# Fitting a Small Helical Binder to a Greasy Groove with Charged Edges

A protein surface that is both oily and charged sets a binder two tasks at once. It must cover the oily patches with side chains of the right size, and it must place polar groups where they suit the charges nearby. The target here, cyclic pyranopterin monophosphate synthase, an enzyme of molybdenum cofactor biosynthesis, poses this problem. The binder is a 66-residue minibinder. Structures and outcomes alike are a prediction model's reading of the interface, and nothing was measured at the bench.

Target sequence: MSDSPRRLTHVDESGAARMVDVSGKDVTARTATASGRVLVSETVVGLLRGEGVPKGDALGVARVAGIMAAKQTPTLIPLCHPLSISGVSVDLEVTDDPEPSVAIRATVKTTDRTGVEMEALTAVSVAALTVVDMVKAVDKAAVVTDIRVETKTGGKSGDWSRP

Starting binder sequence: RRINKDFVSPELARELRRLVESAKRNPAVRPRNFRVVRRVARLMGYDARSEADAEEFVALAREAAR

Predicted complex (target, then binder):
């Protein structure tokens, strides 16, 4: 079992924060997918499915927010490298299974020297916050949960998928 | 006519257009949707003060994404 590296890659030998050096890495096509959920009431599920007069637009606003957030990731996460993002998709699904929620998935693509998992996580996170903001008058108890990387592809270390 | 192309993508342009089209069909969401579009425009360097400005911005973003 490999235990290298022994220390965090964003920390130098003195313990100070640093950006990872990527100057020796190849420019390749890279993709990452992240997911998350917003737990909501059954009332919110009904409203988002069109059981009230304005429908559908909450999801569109959240998609725009997630796309923009992916592109702003280096300004939000200070140790992330600026990357040339070639594609972002953000998908949201209203579901009751296993519980009332909005499921969110973001896929980010780049051709660059490092992966885009942080961009995918940021897109999901901000889309989730946008859902909370839009439903908070009806559901003060909404919960953002389970934000995680699902897959990453490309790069020298190969593909990864959450088991 | 000048927007920050670093933020431009076909996906973003498509979603912005969808928000504008929905706003035009549904008065209940019109102020909110146009506010969102105008805020995105300002982040991309376009000073959108009206709904007409927001529509112009979306047209510019779609053209830039091509």
């Amino acid at each position: 079992m490999s235990d290298s590296p022994r220390r965090l890659t964003h920390v130098d030998e003195s313990g100070a924060a640093r950006m990872v050096d990527v100057s020796g890495k190849d420019v390749t096509a890279r993709t990452a997918t992240a997911s998350g959920r917003v737990l909501v009431s059954e009332t919110v599920v009904g409203l988002l499915r069109g059981e009230g007069v304005p429908k559908g637009d909450a999801l569109g606003v959240a998609r725009v927010a997630g796309i923009m957030a992916a592109k702003q990731t280096p300004t939000l996460i200070p140790l992330c490298h600026p990357l040339s993002i070639s594609g972002v998709s953000v998908d949201l699904e209203v579901t009751d299974d296993p519980e009332p929620s909005v499921a969110i998935r973001a896929t980010v693509k780049t051709t660059d020297r490092t992966g885009v998992e942080m961009e995918a996580l940021t897109a999901v996170s901000v889309a989730a916050l946008t859902v909370v903001d839009m439903v908070k008058a009806v559901d003060k108890a909404a919960v953002v949960t389970d934000i995680r990387v699902e897959t990453k592809t490309g790069g020298k270390s190969g593909d990864w998928s959450r088991p | 006519r000048r927007i920050n192309k670093d933020f431009v993508s076909p996906e973003l342009a498509r979603e912005l257009r969808r928000l504008v089209e929905s706003a035009k069909r549904n008065p209940a969401v019109r102020p909110r949707n146009f506010r969102v579009v105008r805020r995105v425009a300002r982040l991309m360097g376009y000073d959108a003060r009206s709904e007409a400005d927001a529509e112009e911005f979306v047209a510019l973003a779609r053209e830039a994404a091509r």

The target's helices supply the oily part of the site: V61, V64, I67, M68 and M134, with G60 leaving an open spot beside them. V88 lies on a strand. Around these sit positively charged R63 and K71 and negatively charged D57.

In the starting model, the binder's F7, in a loop, covered M68, K71 and Q72. From its first helix, L12, L16 and L19 reached the oily residues, E11 lay against V88, E15 paired with R63, and S22 hydrogen-bonded to D57. The second helix added V29, R32, V36, V40 and L43. Each candidate below changed the best design so far, which at first was this one.

## 1. F7Y

Candidate 1 replaced the binder's loop phenylalanine with tyrosine. It came out level with the best design so far in the prediction, and that design was kept. Y7 covered the same target residues as F7 had: M68, K71 and Q72. The likely reason is that tyrosine keeps the aromatic ring and adds only a hydroxyl.

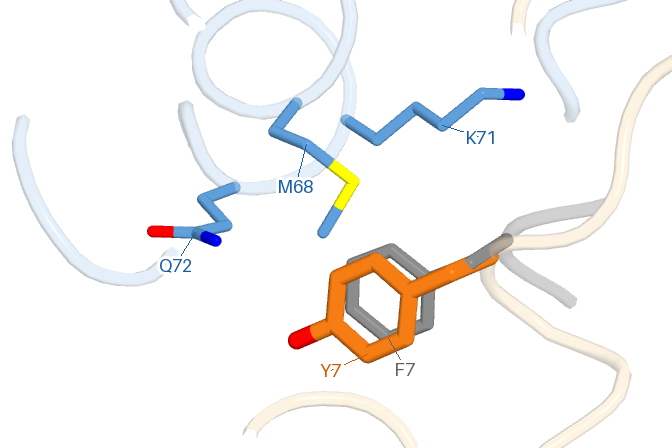
Close-up of F7Y with target residues M68, K71 and Q72; the old side chain is gray, the new one orange and the target's residues blue. Throughout, dashed lines are the polar contacts of just the one model drawn; only those that persist from model to model count as bonds in the text.

## 2. V8L

Candidate 2 lengthened the binder's neighboring loop residue, V8, to leucine. It was predicted to bind worse, so the best design so far did not change. Both side chains only grazed the target's K71. The visible loss was elsewhere: the binder's E11 no longer lay against V88. Perhaps the bulkier leucine disturbed its surroundings, though the contacts do not prove it.

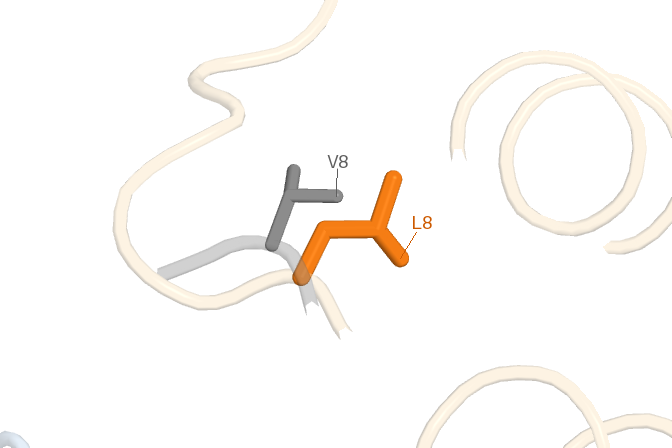
Close-up of V8L; no target residue is close enough to be drawn.

## 3. F7Y and V8L

Candidate 3 combined the two loop changes, F7Y and V8L. It underperformed the best design so far in silico and was set aside. Y7 still covered M68, K71 and Q72, L8 still only brushed K71, and E11 again lost V88. Since F7Y alone had been neutral and V8L alone unfavorable, the leucine probably accounts for the drop.

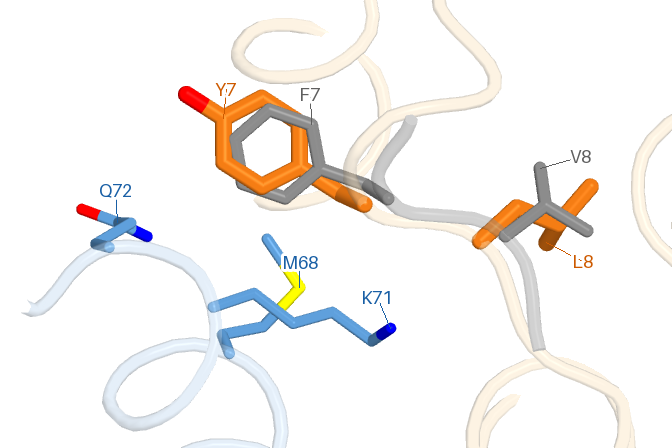
Close-up of F7Y and V8L with target residues M68, K71 and Q72.

## 4. E11M

Candidate 4 exchanged a charged side chain on the binder's first helix, E11, for methionine. The modelled interface deteriorated, and the best design so far stood. E11 had rested against the target's V88; M11 turned to I67 and S89 instead, while the backbone of F7 gained a hydrogen bond to K71. On paper these look like fair trades, so the contacts do not explain the result.

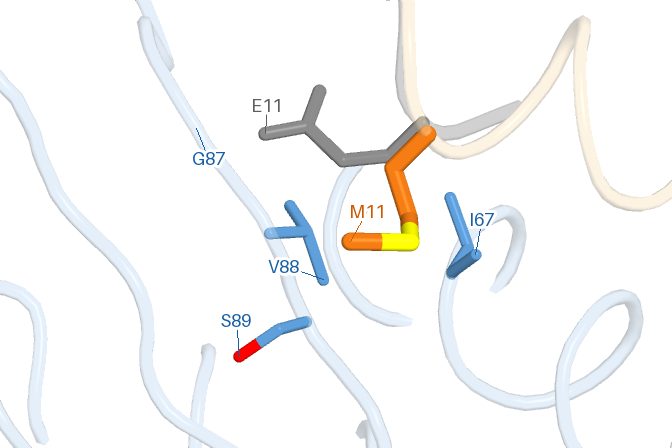
Close-up of E11M with target residues I67, G87, V88 and S89.

## 5. S22A and F34Y

Candidate 5 made two changes: S22A on the first helix and F34Y on the second. It was predicted to bind far worse, and the best design so far was retained. S22 had hydrogen-bonded to the target's D57, whereas F34 had no steady contact with the target. The model could no longer place the binder with confidence. Alanine cannot make the serine's side-chain hydrogen bond, which may have contributed, but the two changes were not separated.

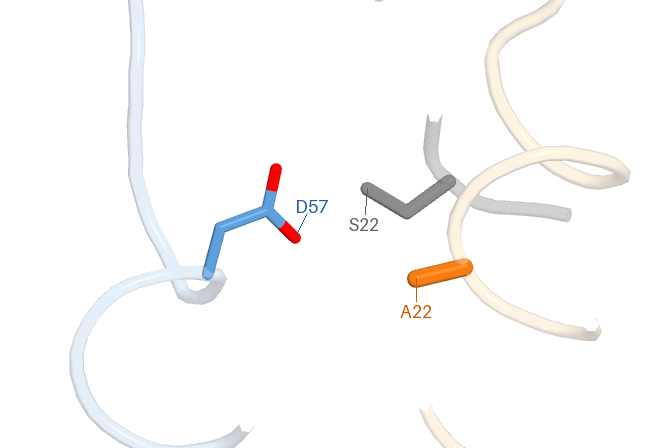
Close-up of S22A, laid onto the earlier design's pose, with target residue D57.

## 6. L19F

Candidate 6 put phenylalanine in place of L19, on the binder's first helix. It fell far behind in the prediction, leaving the best design so far in place. L19 had nestled against G60, V61 and V64 of the target; with F19, no trustworthy placement emerged. Phenylalanine is also oily, so its larger size is the likelier problem.

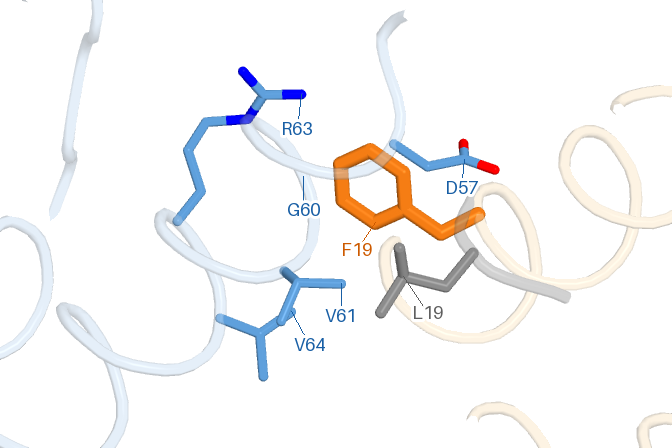
Close-up of L19F, laid onto the earlier design's pose, with target residues D57, G60, V61, R63 and V64.

## 7. L19S

Candidate 7 altered the same position to serine. This too was predicted to impair binding severely, and the best design so far was unchanged. The leucine's contacts with G60, V61 and V64 gave way to an uncertain pose. Serine is small and polar, so it probably could not replace the oily surface that leucine had offered these residues.

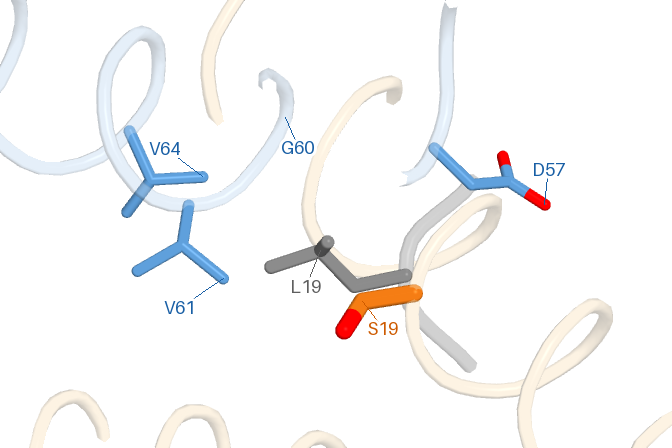
Close-up of L19S with target residues D57, G60, V61 and V64.

## 8. F7N and L16N

Candidate 8 introduced two asparagines, F7N in the loop and L16N on the first helix. It performed far worse in silico than the best design so far, which was kept. F7 had covered M68, K71 and Q72, and L16 had pressed on V64; neither replacement was placed reliably. Polar asparagine is a poor match for oily neighbors, though the pair cannot show which change did more harm.

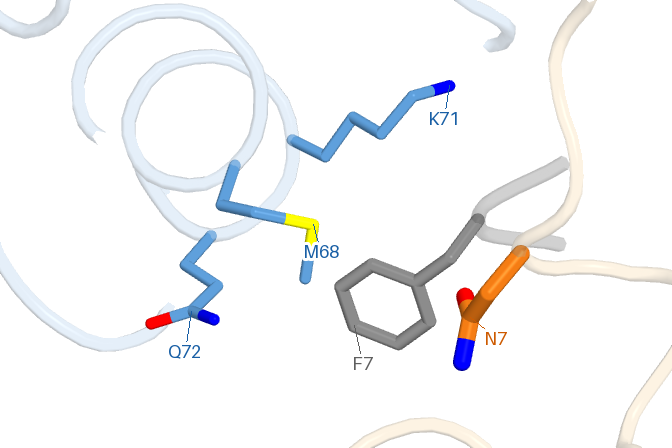
Close-up of F7N with target residues M68, K71 and Q72.

## 9. R32K

Candidate 9 swapped one positive charge for another on the binder's second helix, R32K. The modelled interface deteriorated sharply, and the best design so far remained. R32 had lain against the target's M134, but K32 made no steady contact. Charge was preserved, so the difference in side-chain shape and size may matter here.

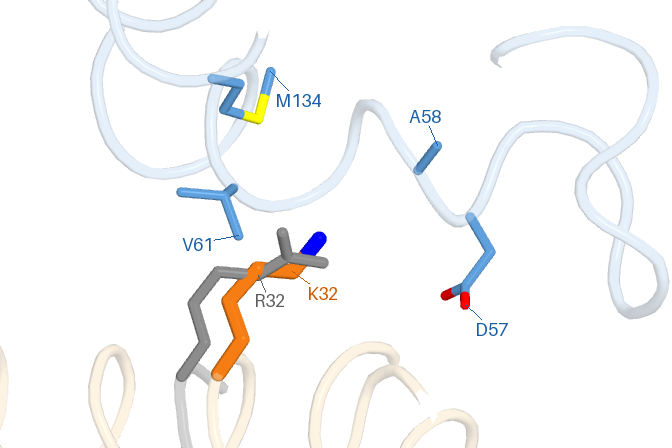
Close-up of R32K with target residues D57, A58, V61 and M134.

## 10. F7A

Candidate 10 trimmed the binder's F7 to alanine. It was predicted to bind worse, and the best design so far held its place. Where F7 had covered M68, K71 and Q72, A7 only skimmed K71. The simplest inference is that alanine is too small to fill the space left by the ring.

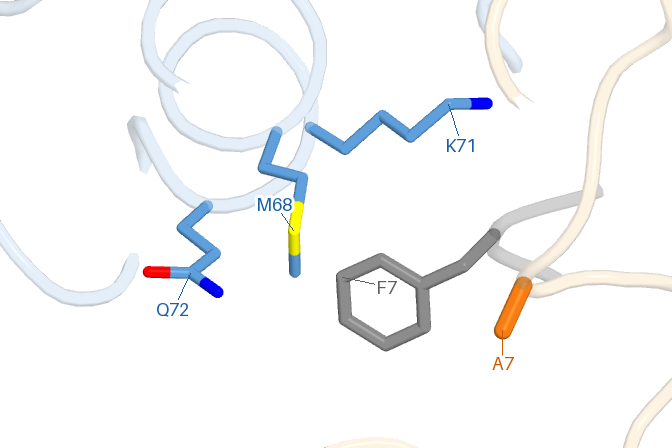
Close-up of F7A with target residues M68, K71 and Q72.

## 11. F7L and L16F

Candidate 11 moved the aromatic ring, in effect, by pairing F7L with L16F. It came out far behind the best design so far, which was not replaced. The original F7 had covered M68, K71 and Q72, and L16 had met V64; the model settled on no dependable pose for the new pair. Both positions stayed oily, so size or shape may be at fault, but the effects cannot be divided.

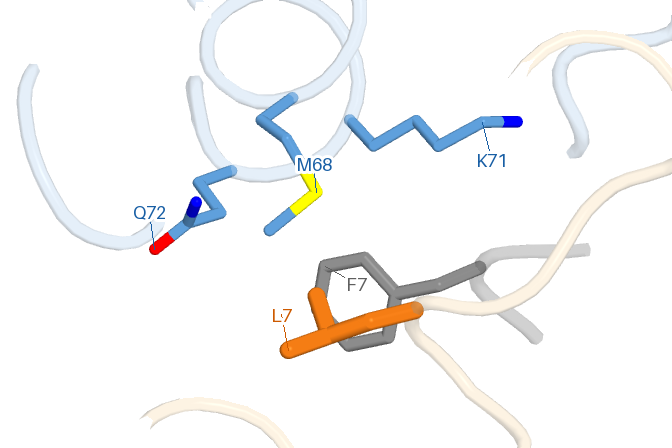
Close-up of F7L with target residues M68, K71 and Q72.

## 12. E21A

Candidate 12 removed a negative charge from the binder's first helix through E21A. The prediction showed no real difference, and the best design so far was kept. Neither side chain touched the target steadily, which fits the flat result. The binder's R32 gained a salt bridge with D57, but without any overall benefit.

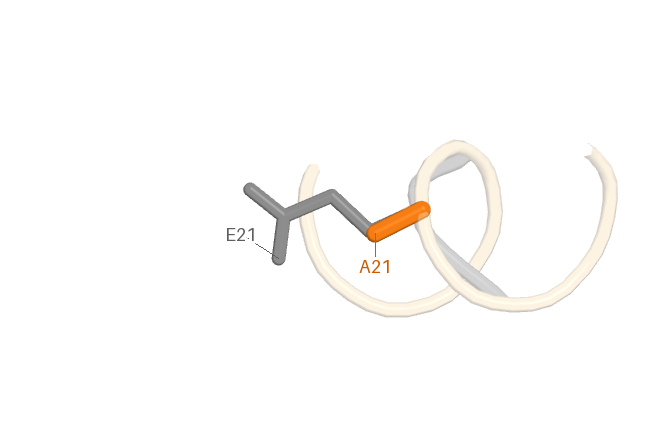
Close-up of E21A; no target residue is close enough to be drawn.

## 13. S22R and L60R

Candidate 13 added two arginines, S22R on the first helix and L60R on the third. It underperformed the best design so far in silico and was not adopted. S22's hydrogen bond to the target's D57 became packing by R22 against the same residue, while position 60 lacked steady contact before and after. Opposite charges at R22 and D57 might have seemed promising, yet the contacts do not show why the pair fell short.

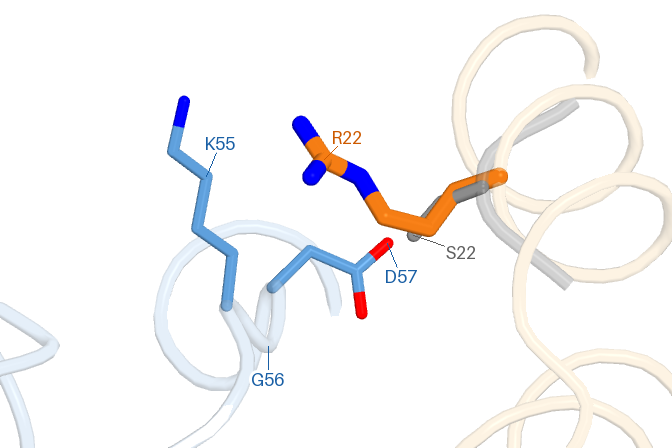
Close-up of S22R with target residues K55, G56 and D57.

## 14. F7E and L12M

Candidate 14 joined F7E in the loop to L12M on the first helix. It was predicted to bind much worse, and the best design so far stayed. F7 had covered M68, K71 and Q72, and L12 had pressed on I67 and M68; afterward, neither position had a reliable pose. Glutamate's charge could attract K71, but it suits oily M68 poorly. The share due to L12M is unknown.

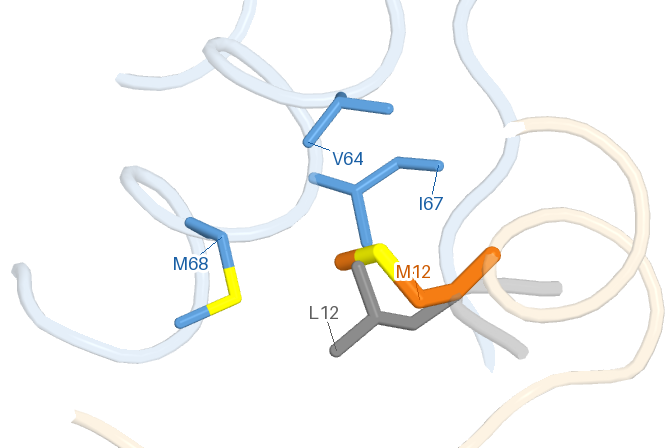
Close-up of L12M with target residues V64, I67 and M68.

## 15. L43V and S50T

Candidate 15 shortened L43 on the second helix to valine and changed a loop serine through S50T. It outperformed its predecessor in silico and became the best design so far, carrying both changes forward. V43 still touched the target's M68, and position 50 had no steady contact in either model. R32 gained a salt bridge with D57, a pairing of opposite charges that may have helped, although it brought no gain in candidate 12. Credit cannot be assigned to either change alone.

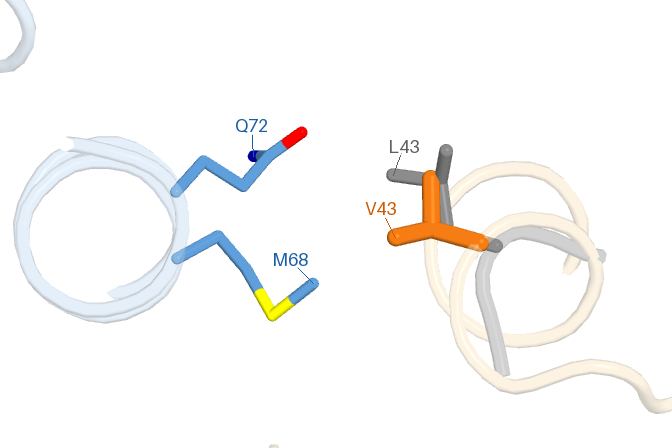
Close-up of L43V with target residues M68 and Q72.

## 16. E15A

Candidate 16 cut E15, on the binder's first helix, back to alanine. The modelled interface improved, so E15A joined L43V and S50T in the best design so far. E15 had both packed against the target's R63 and formed a salt bridge with it; A15 kept only the packing. L19 regained contact with V64. That extra oily contact may have outweighed the lost charge pair, but this is only an inference.

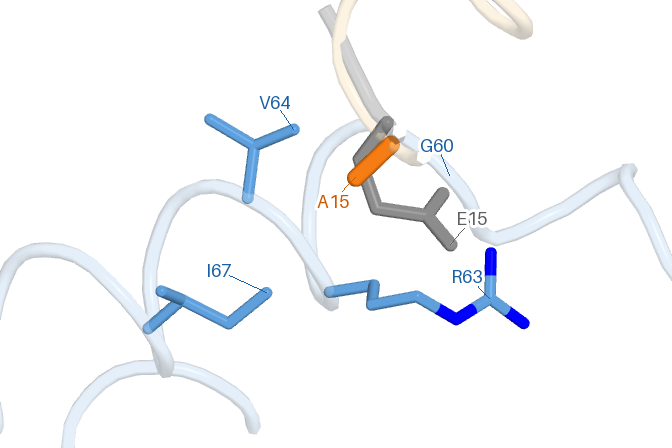
Close-up of E15A with target residues G60, R63, V64 and I67.

## 17. S22L

Candidate 17 placed leucine at position 22 of the binder's first helix. It was predicted to impair binding badly, and the best design so far was left as it stood. In that design S22 no longer had a steady target contact, so a lost hydrogen bond cannot explain the fall. L22 had no confident placement; its bulk and oiliness may suit this spot poorly.

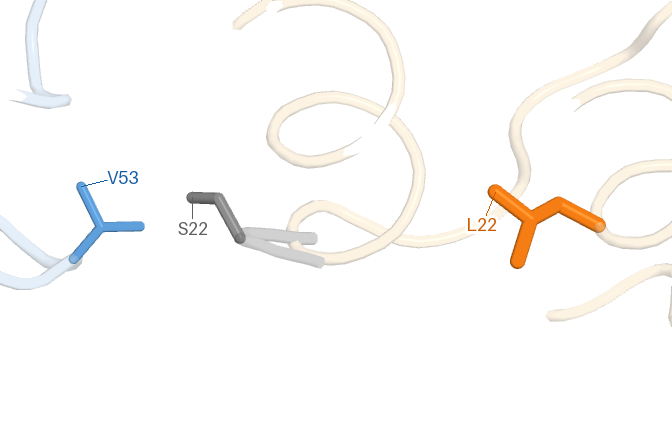
Close-up of S22L, laid onto the earlier design's pose, with target residue V53.

## The best design overall

The best design overall was candidate 16, with L43V, S50T and E15A. It was predicted to bind far better than the starting design, and its modelled interface was confident.

Final binder sequence: RRINKDFVSPELARALRRLVESAKRNPAVRPRNFRVVRRVARVMGYDARTEADAEEFVALAREAAR

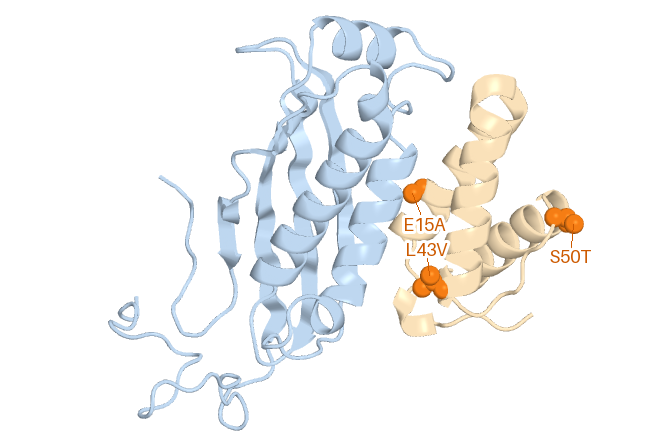
The whole final complex, with the target pale blue, the binder pale orange, and the side chains that differ from the start shown as orange spheres.

## What this target wants from a binder

The predictions favor an oily core on the binder's first helix. L19 is its best-tested member: both larger phenylalanine and small, polar serine did great harm, so leucine is the side chain to keep against G60, V61 and V64. L12 and L16 also belong to this core, facing I67, M68 and V64, but they were changed only alongside F7, so their own needs are less certain.

At position 7, the predictions favor an aromatic ring over M68, K71 and Q72. Phenylalanine and tyrosine ranked alike, and alanine alone was worse. Leucine, asparagine and glutamate failed only in pairs, which makes the case against them weaker. Next door, valine is preferred to leucine at position 8, and E11 is better kept than changed to methionine.

On the second helix, valine at position 43 is compatible with M68, though its benefit was never separated from S50T. Arginine at position 32 was much preferred to lysine in the starting design, yet it has no steady contact in the final model, so its role remains unclear.

Charge calls for restraint. Alanine at position 15 outranked a glutamate that paired with R63, so a salt bridge is not automatically worth keeping. At position 22, serine is the safest choice: alanine, arginine and leucine all accompanied losses, although only leucine was tested alone. Above all, the predictions advise against polar or ill-sized replacements in the oily core, and against judging a change by its own contacts alone.